# Designing a nanobody against a mechanosensitive channel protein

The target is a mechanosensitive ion channel family protein from Paraburkholderia.

Target sequence: MINYSSGGTQRIEVEVELAERKDVDAAIGELKKLIADDPRVLSGATLAPVVTVAGYPDDGGATLRIAAWVRTPDVPLAGGDLQAHAQAALEQAGCPVAA

Starting nanobody (both chains are numbered sequentially, without an antibody scheme): EVQLVESGGGLVQAGGSLRLSCVASGIIDKFKFTAWYRQPPGNERDWVATIIGSRKYYADSVKGRFTVSRDNAKNTLYLQMNSLEPEDTATYYCWDLEGKIWGQGTLVTVSS

The predicted pose of the binder on its target:
Amino acid sequence: MINYSSGGTQRIEVEVELAERKDVDAAIGELKKLIADDPRVLSGATLAPVVTVAGYPDDGGATLRIAAWVRTPDVPLAGGDLQAHAQAALEQAGCPVAA
Amino acid sequence: EVQLVESGGGLVQAGGSLRLSCVASGIIDKFKFTAWYRQPPGNERDWVATIIGSRKYYADSVKGRFTVSRDNAKNTLYLQMNSLEPEDTATYYCWDLEGKIWGQGTLVTVSS
Repeated sequence: MINYSSGGTQRIEVEVELAERKDVDAAIGELKKLIADDPRVLSGATLAPVVTVAGYPDDGGATLRIAAWVRTPDVPLAGGDLQAHAQAALEQAGCPVAA
Repeated sequence: EVQLVESGGGLVQAGGSLRLSCVASGIIDKFKFTAWYRQPPGNERDWVATIIGSRKYYADSVKGRFTVSRDNAKNTLYLQMNSLEPEDTATYYCWDLEGKIWGQGTLVTVSS
């Protein structure tokens, strides 16, 4: 993975495992809301965050990926808590996260 | 200038309870997206709980034991911590995402 450091920003990627594939569309919507409310996540023409399906494991779930740019000082906090926020948000939205 | 001040920390026996407070100077209605974090001694800061409007989210390690709440009349965010364990020992910080500011922290020590 090429790490692009552009004027004190870094790209972070986190993954969340959904228990059930039927929830993918709802989960993507919930994650987009979470990201939009997080002021550490940068937006703009070249720095737009994305939420994608990274894969479909054999167990019937789905792997979702959040890719976002943050300022370098925010990387330690955002790298850890964005995944935790995503898991908690999905559970509360009725989109169970796989153990 | 907006500031957040945490209070309510202290020494407590395992199984005990504490109520942490976070008071904002001036702008409580911006507590629409706020969070509690904690930093155990010698470790990185960990997420504990987030409140977004009326929605509340908790880390697995505290779910069922901790409750976040808000009192708009007092410009105050609360963290009620029950069934405390030694691994809850940390400095607790509140964070307001709209203001992008941290509090000073309040130390919680849970003895076994």

Every structure and outcome here is a computer prediction, not a laboratory measurement.

## 1. F33I, K56L, K100W

This variant is less likely to bind than the starting design, by the model. It puts hydrophobic side chains into all three binding loops (CDRs), but neither sequence docks convincingly, so contacts cannot explain the difference.

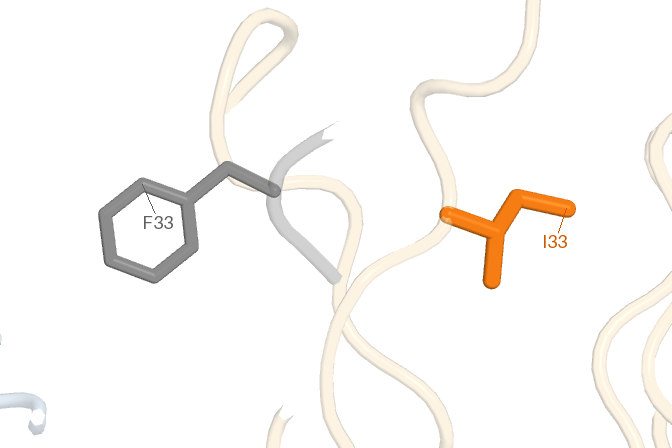
F33I, with the old binder overlaid on the new pose and no target residue close enough to draw; close-ups show old side chains in gray, new ones in orange and target residues in blue. The close-ups each come from a single predicted structure, whose polar contacts are dashed; the discussion ignores those that don't recur across predictions.

## 2. I52V, R55P, K100R

These mutations are predicted to impair binding. Proline removes a positive charge from CDR2 and restricts its backbone, while the other changes are conservative. Without a reliable pose, the cause remains open.

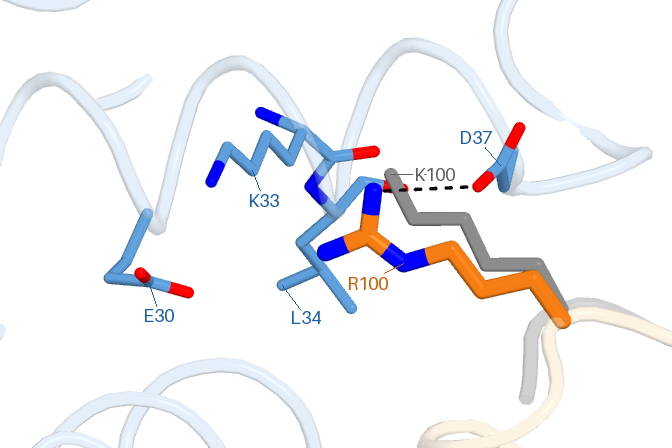
K100R, overlaid on the new pose near target Glu30, Lys33, Leu34 and Asp37.

## 3. R55H

R55H alone is predicted to destabilize the complex. Histidine is shorter than arginine and mostly neutral, so reach or charge may matter here, though the pose is still uncertain.

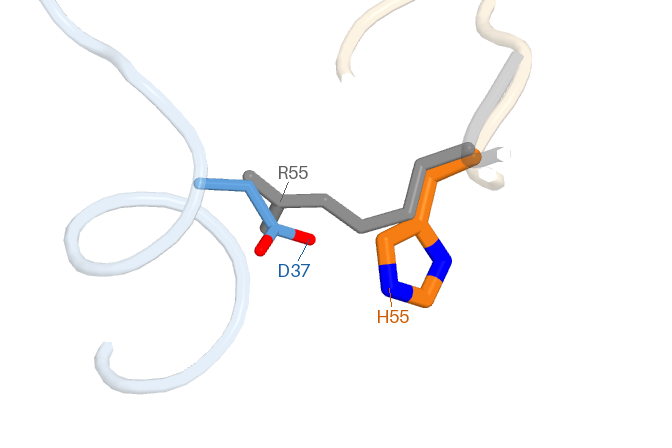
R55H, overlaid on the new pose beside target Asp37.

## 4. T50L, Y57V, L97V

By the model, this variant is less likely to bind. CDR2 loses hydroxyl groups and an aromatic ring, and no trustworthy pose emerges. The starting sequence remains the working design.

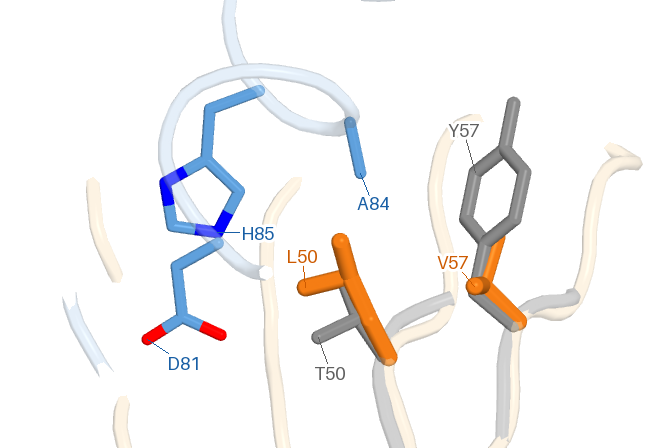
Y57V and T50L, overlaid on the new pose with target Asp81, Ala84 and His85.

## 5. F33Y, W95H, E98Q

Together these mutations are predicted to improve binding, and they enter the working design. A credible pose now appears: binder Tyr33 and Gln98 rest against target Pro39, and binder His95 meets target Leu77. Removing the charge of binder Glu98 may help near target Asp37 and Asp38, but no single mutation can be credited.

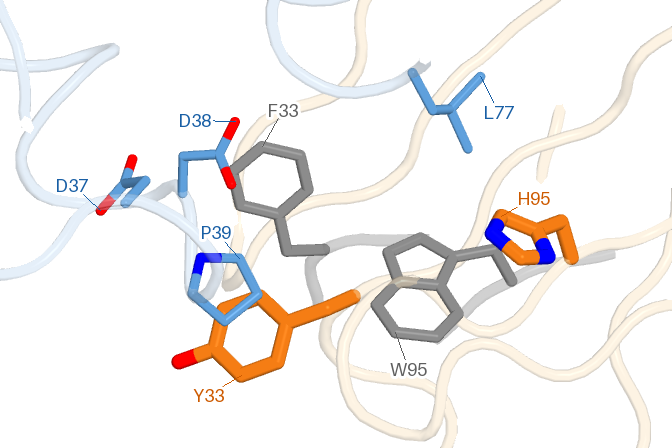
F33Y and W95H with target Asp37, Asp38, Pro39 and Leu77.

## 6. Y33F, R55E, Y57T

This combination is predicted to impair binding severely, and the pose becomes unreliable. Binder Arg55 had formed salt bridges with target Glu30 and Asp37, which glutamate would be expected to repel. Threonine also removes the binder Tyr57 ring from target Leu34 and Ala89, while Y33F strips the hydroxyl from the ring against target Pro39.

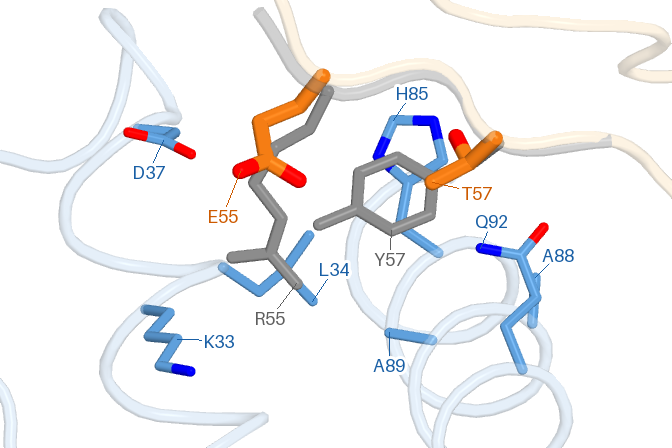
R55E and Y57T, placed on the earlier design's pose near target Lys33, Leu34, Asp37 and Ala89.

## 7. I52L

I52L is predicted to stabilize the complex greatly and is carried forward. Binder Ile52 lay against target Asp37; leucine reaches Asp38 as well. The two side chains are isomers, so the gain probably comes from shape: leucine branches farther from the backbone and may fit this surface better.

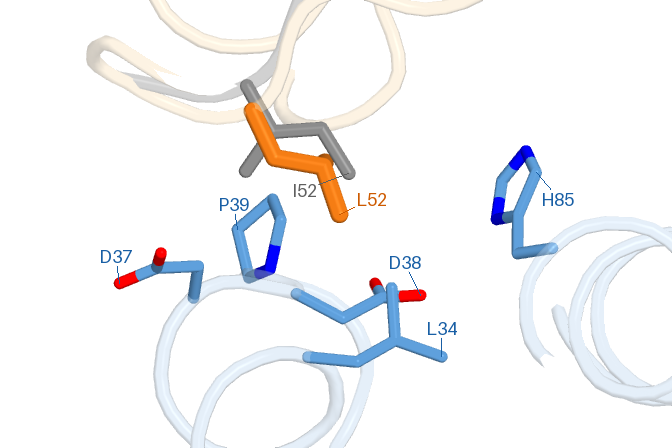
I52L with target Leu34, Asp37, Asp38, Pro39 and His85.

## 8. L52R, H95W, K100R

The model finds this variant far less likely to bind and cannot place it with confidence. Arginine might seem to suit target Asp37 and Asp38, but it replaces the well-fitting binder Leu52. Tryptophan adds bulk where binder His95 only grazed target Leu77, and binder Lys100 had paired with target Asp74. Their separate effects are unknown.

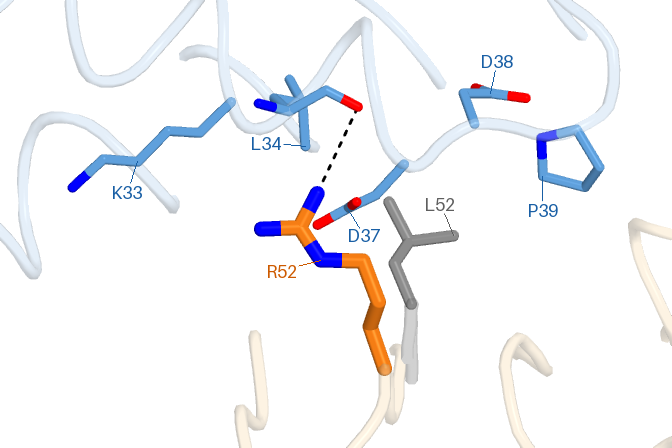
L52R with target Lys33, Leu34, Asp37, Asp38 and Pro39.

## 9. Y33L, K56R, Y58L, Q98W

A large destabilization of the complex is predicted, with no dependable pose. Binder Tyr33 and Gln98, both against target Pro39, change shape at once, which may spoil that fit. Binder Lys56 had hydrogen-bonded to target Gln92 through the backbone, and binder Tyr58 made only marginal contact.

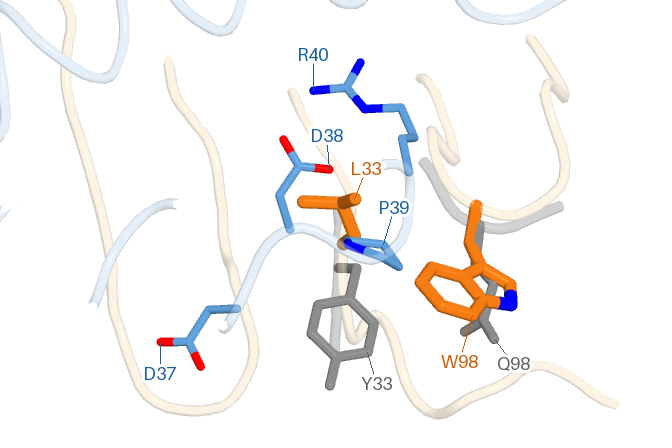
Y33L and Q98W, placed on the earlier design's pose beside target Asp37, Asp38, Pro39 and Arg40.

## 10. R55K, Y57I, L97I

These mutations are predicted to impair binding strongly. Binder Lys55 keeps the charge but holds no lasting contact, whereas arginine paired with target Glu30. Binder Ile57 meets target His85 instead of Leu34, Ala88 and Ala89. Binder Ile97 adds target Pro39 to its Arg40 contact, but binder Lys100 stops packing against target Asp74. Similar chemistry need not preserve the same contacts.

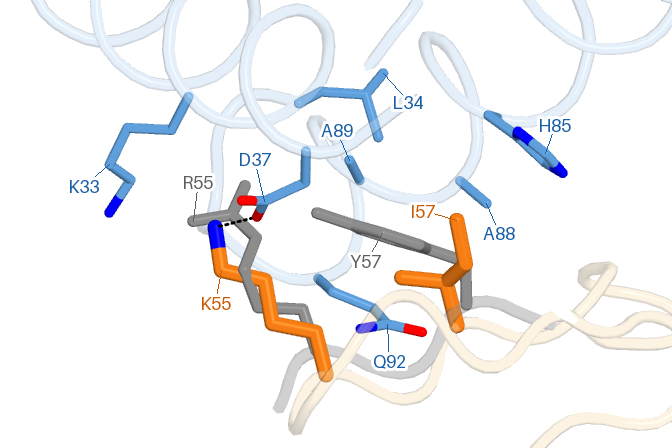
Y57I and R55K with target Lys33, Leu34, Asp37, His85, Ala88 and Ala89.

## 11. K56V, Y58N, K100R

This variant is more likely to bind, by the model, and becomes the working design. Binder Arg100 keeps lysine's salt bridge with target Asp74 and also lies against Pro73, perhaps helped by its broad, flat tip. Binder Val56 retains the backbone hydrogen bond to target Gln92, and binder Asn58 stays peripheral. K100R is a plausible contributor, but it is not isolated and also appeared in variants 2 and 8.

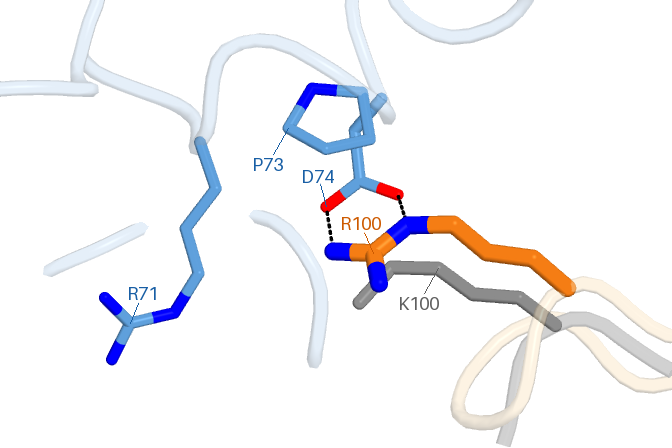
K100R with target Arg71, Pro73 and Asp74.

## 12. R55F

R55F is predicted to destabilize the complex. In the working design, binder Arg55 lies along target Lys33, despite their like charges, and forms a salt bridge with Asp37. Phenylalanine merely rests against Asp37, suggesting that packing cannot replace the ion pair.

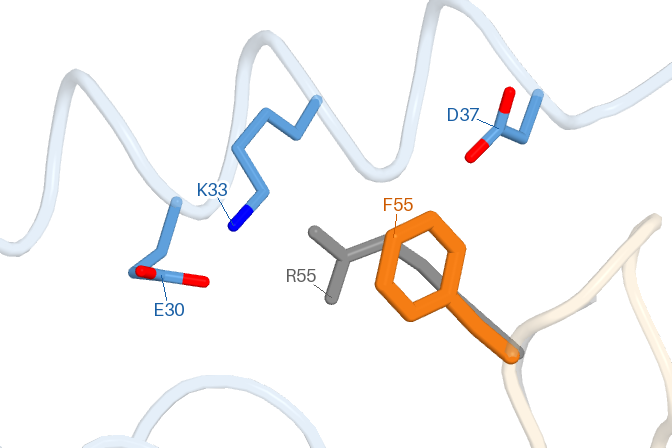
R55F with target Glu30, Lys33 and Asp37.

## 13. D29Y, K30D, T34S, G99N

The prediction is improved binding, and all four mutations join the working design. None of these binder positions contacts the target consistently, before or after. An effect on loop shape is possible, but the contacts do not explain the gain.

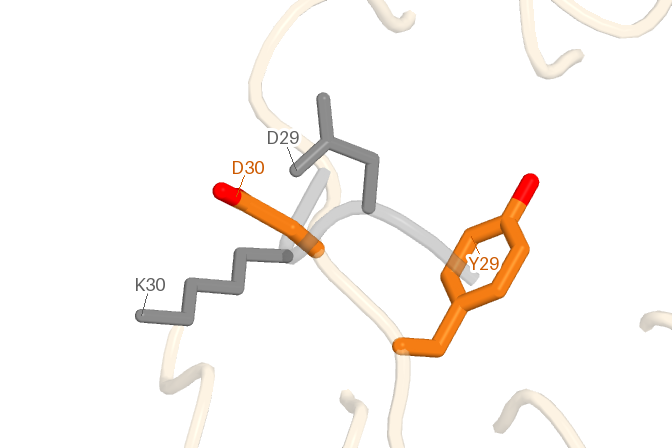
D29Y and K30D, overlaid on the new pose, with no target residue near enough to draw.

## 14. T50L, Y57L, R100V

By the model, binding becomes much less likely. Binder Leu50 loses threonine's hydrogen bond to target His85, and binder Leu57 trades target Leu34 for Gln92. Binder Val100 cannot form the salt bridge with target Asp74. The unchanged binder Arg55 also lets go of target Lys33 and Asp37, so the disruption extends beyond the mutated residues.

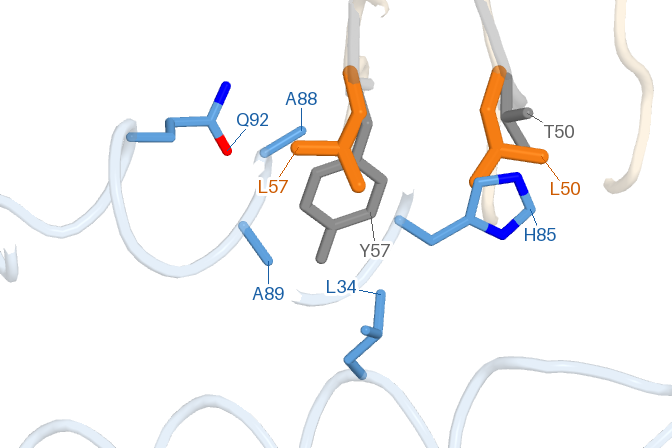
Y57L and T50L with target Leu34, His85, Ala88, Ala89 and Gln92.

## 15. Y33W, L52W, Y57N

This set is predicted to destabilize the complex greatly, leaving the pose uncertain. The tryptophans may crowd target Asp37, Asp38 and Pro39, while asparagine offers little hydrophobic surface to target Leu34, Ala88 and Ala89.

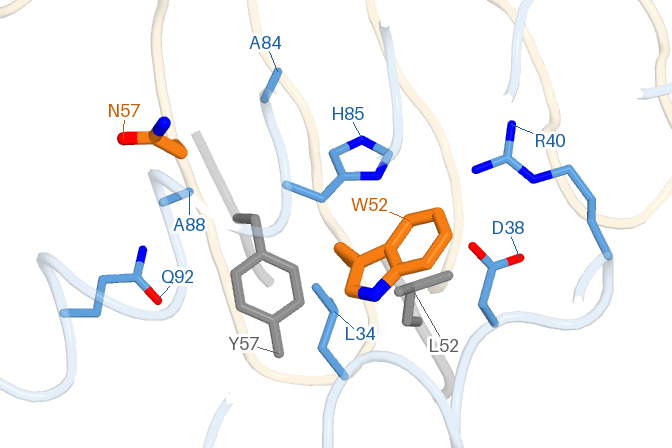
Y57N and L52W with target Leu34, Asp38, Arg40, His85 and Ala88.

## 16. T50L

On its own, T50L is predicted to impair binding. Leucine still touches target His85 but cannot hydrogen-bond through its side chain. Binder Trp47 also loses its hydrogen bond to His85, and binder Tyr37 its packing against target Asp81. A new backbone hydrogen bond between binder Asn58 and target Gln92 apparently does not compensate.

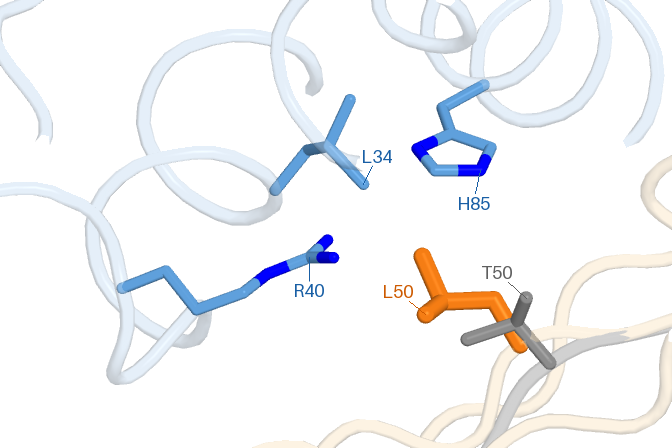
T50L with target Leu34, Arg40 and His85.

## 17. V56T, N58Y, Q98L, R100D

The model rates this variant far less likely to bind. Binder Asp100 abandons the arginine's contacts with target Pro73 and Asp74, and binder Leu97 leaves target Arg40. Binder Leu98 still meets target Pro39, and binder Thr56 and Tyr58 make backbone hydrogen bonds with target Gln92. Charge reversal is therefore the leading suspect.

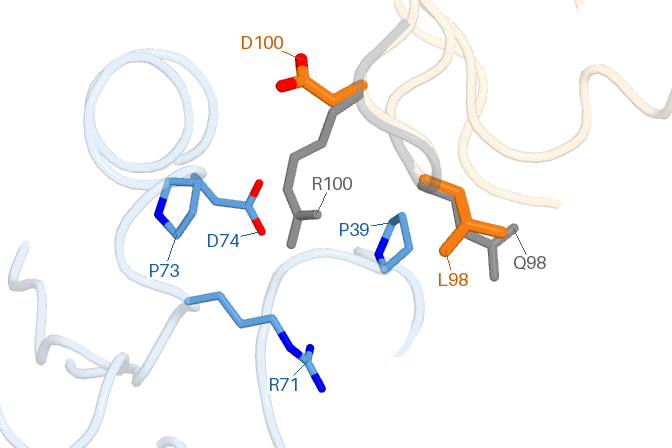
R100D and Q98L with target Pro39, Arg71, Pro73 and Asp74.

## 18. T50N

T50N is predicted to impair binding sharply. Asparagine keeps the hydrogen bond to target His85 but not the packing, and binder Leu52 loses target Asp38. Taken with T50L, this suggests that the site needs both threonine's hydroxyl and its compact, branched shape.

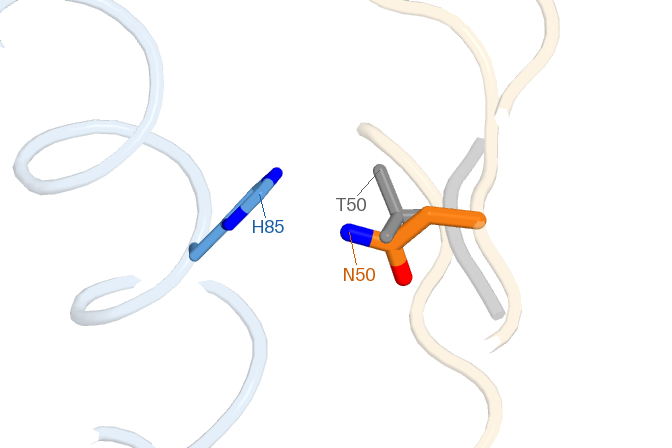
T50N beside target His85.

## 19. Y33H, V56I, Q98L, R100D

These mutations are predicted to destabilize the complex substantially. Binder Asp100 now sits near the like-charged target Asp74, in place of a salt bridge, and binder Tyr37 loses target Leu77. Binder His33 and Leu98 keep their contact with target Pro39, and binder Ile56 the backbone bond to target Gln92. Suspicion again falls on R100D, although Q98L accompanies it both times.

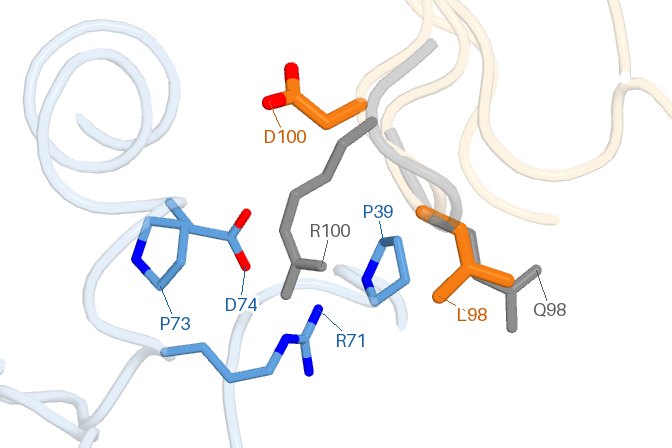
R100D and Q98L near target Pro39, Arg71, Pro73 and Asp74.

## What this target wants

Variant 13 is the best overall, with a confidently modelled interface and far better predicted binding than the start.

Final sequence: EVQLVESGGGLVQAGGSLRLSCVASGIIYDFKYSAWYRQPPGNERDWVATILGSRVYNADSVKGRFTVSRDNAKNTLYLQMNSLEPEDTATYYCHDLQNRIWGQGTLVTVSS

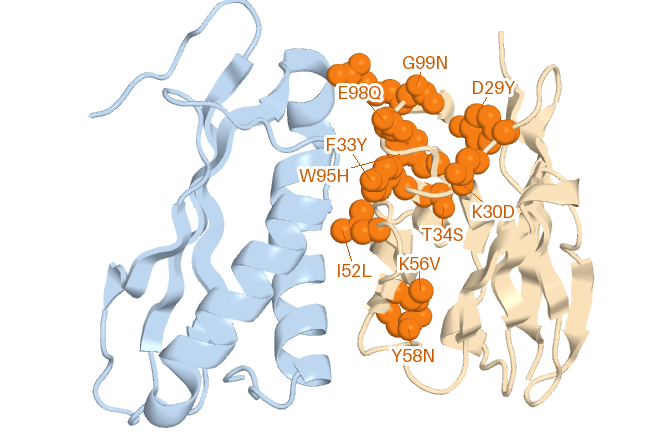
The final complex, with the target pale blue, the binder pale orange and side chains that differ from the start as orange spheres.

The predictions favor binder arginines at 55 and 100, paired with target Asp37 and Asp74. Between them, shape appears decisive: binder Leu52 fits against target Asp37 and Asp38, and binder Thr50 both packs against and hydrogen-bonds to target His85. Aromatic rings suit binder position 57, over target Leu34, Ala88 and Ala89, and position 33, where tyrosine joins Gln98 against target Pro39. Binder Leu97 adds packing on target Arg40.

The framework also carries the modelled interface, though these residues were never varied. Binder Tyr37 meets target Leu77 and Asp81, binder Trp47 lies on target Ala84, His85 and Ala88, and binder Trp102 touches target Leu77. Binder position 56 seems tolerant, since its bond to target Gln92 uses the backbone.

The predictions argue against replacing binder Arg55 or Thr50. With less certainty, because the mutations came in groups, they also disfavor acidic or small hydrophobic residues at binder position 100, bulky residues at 52 and loss of the ring at 57.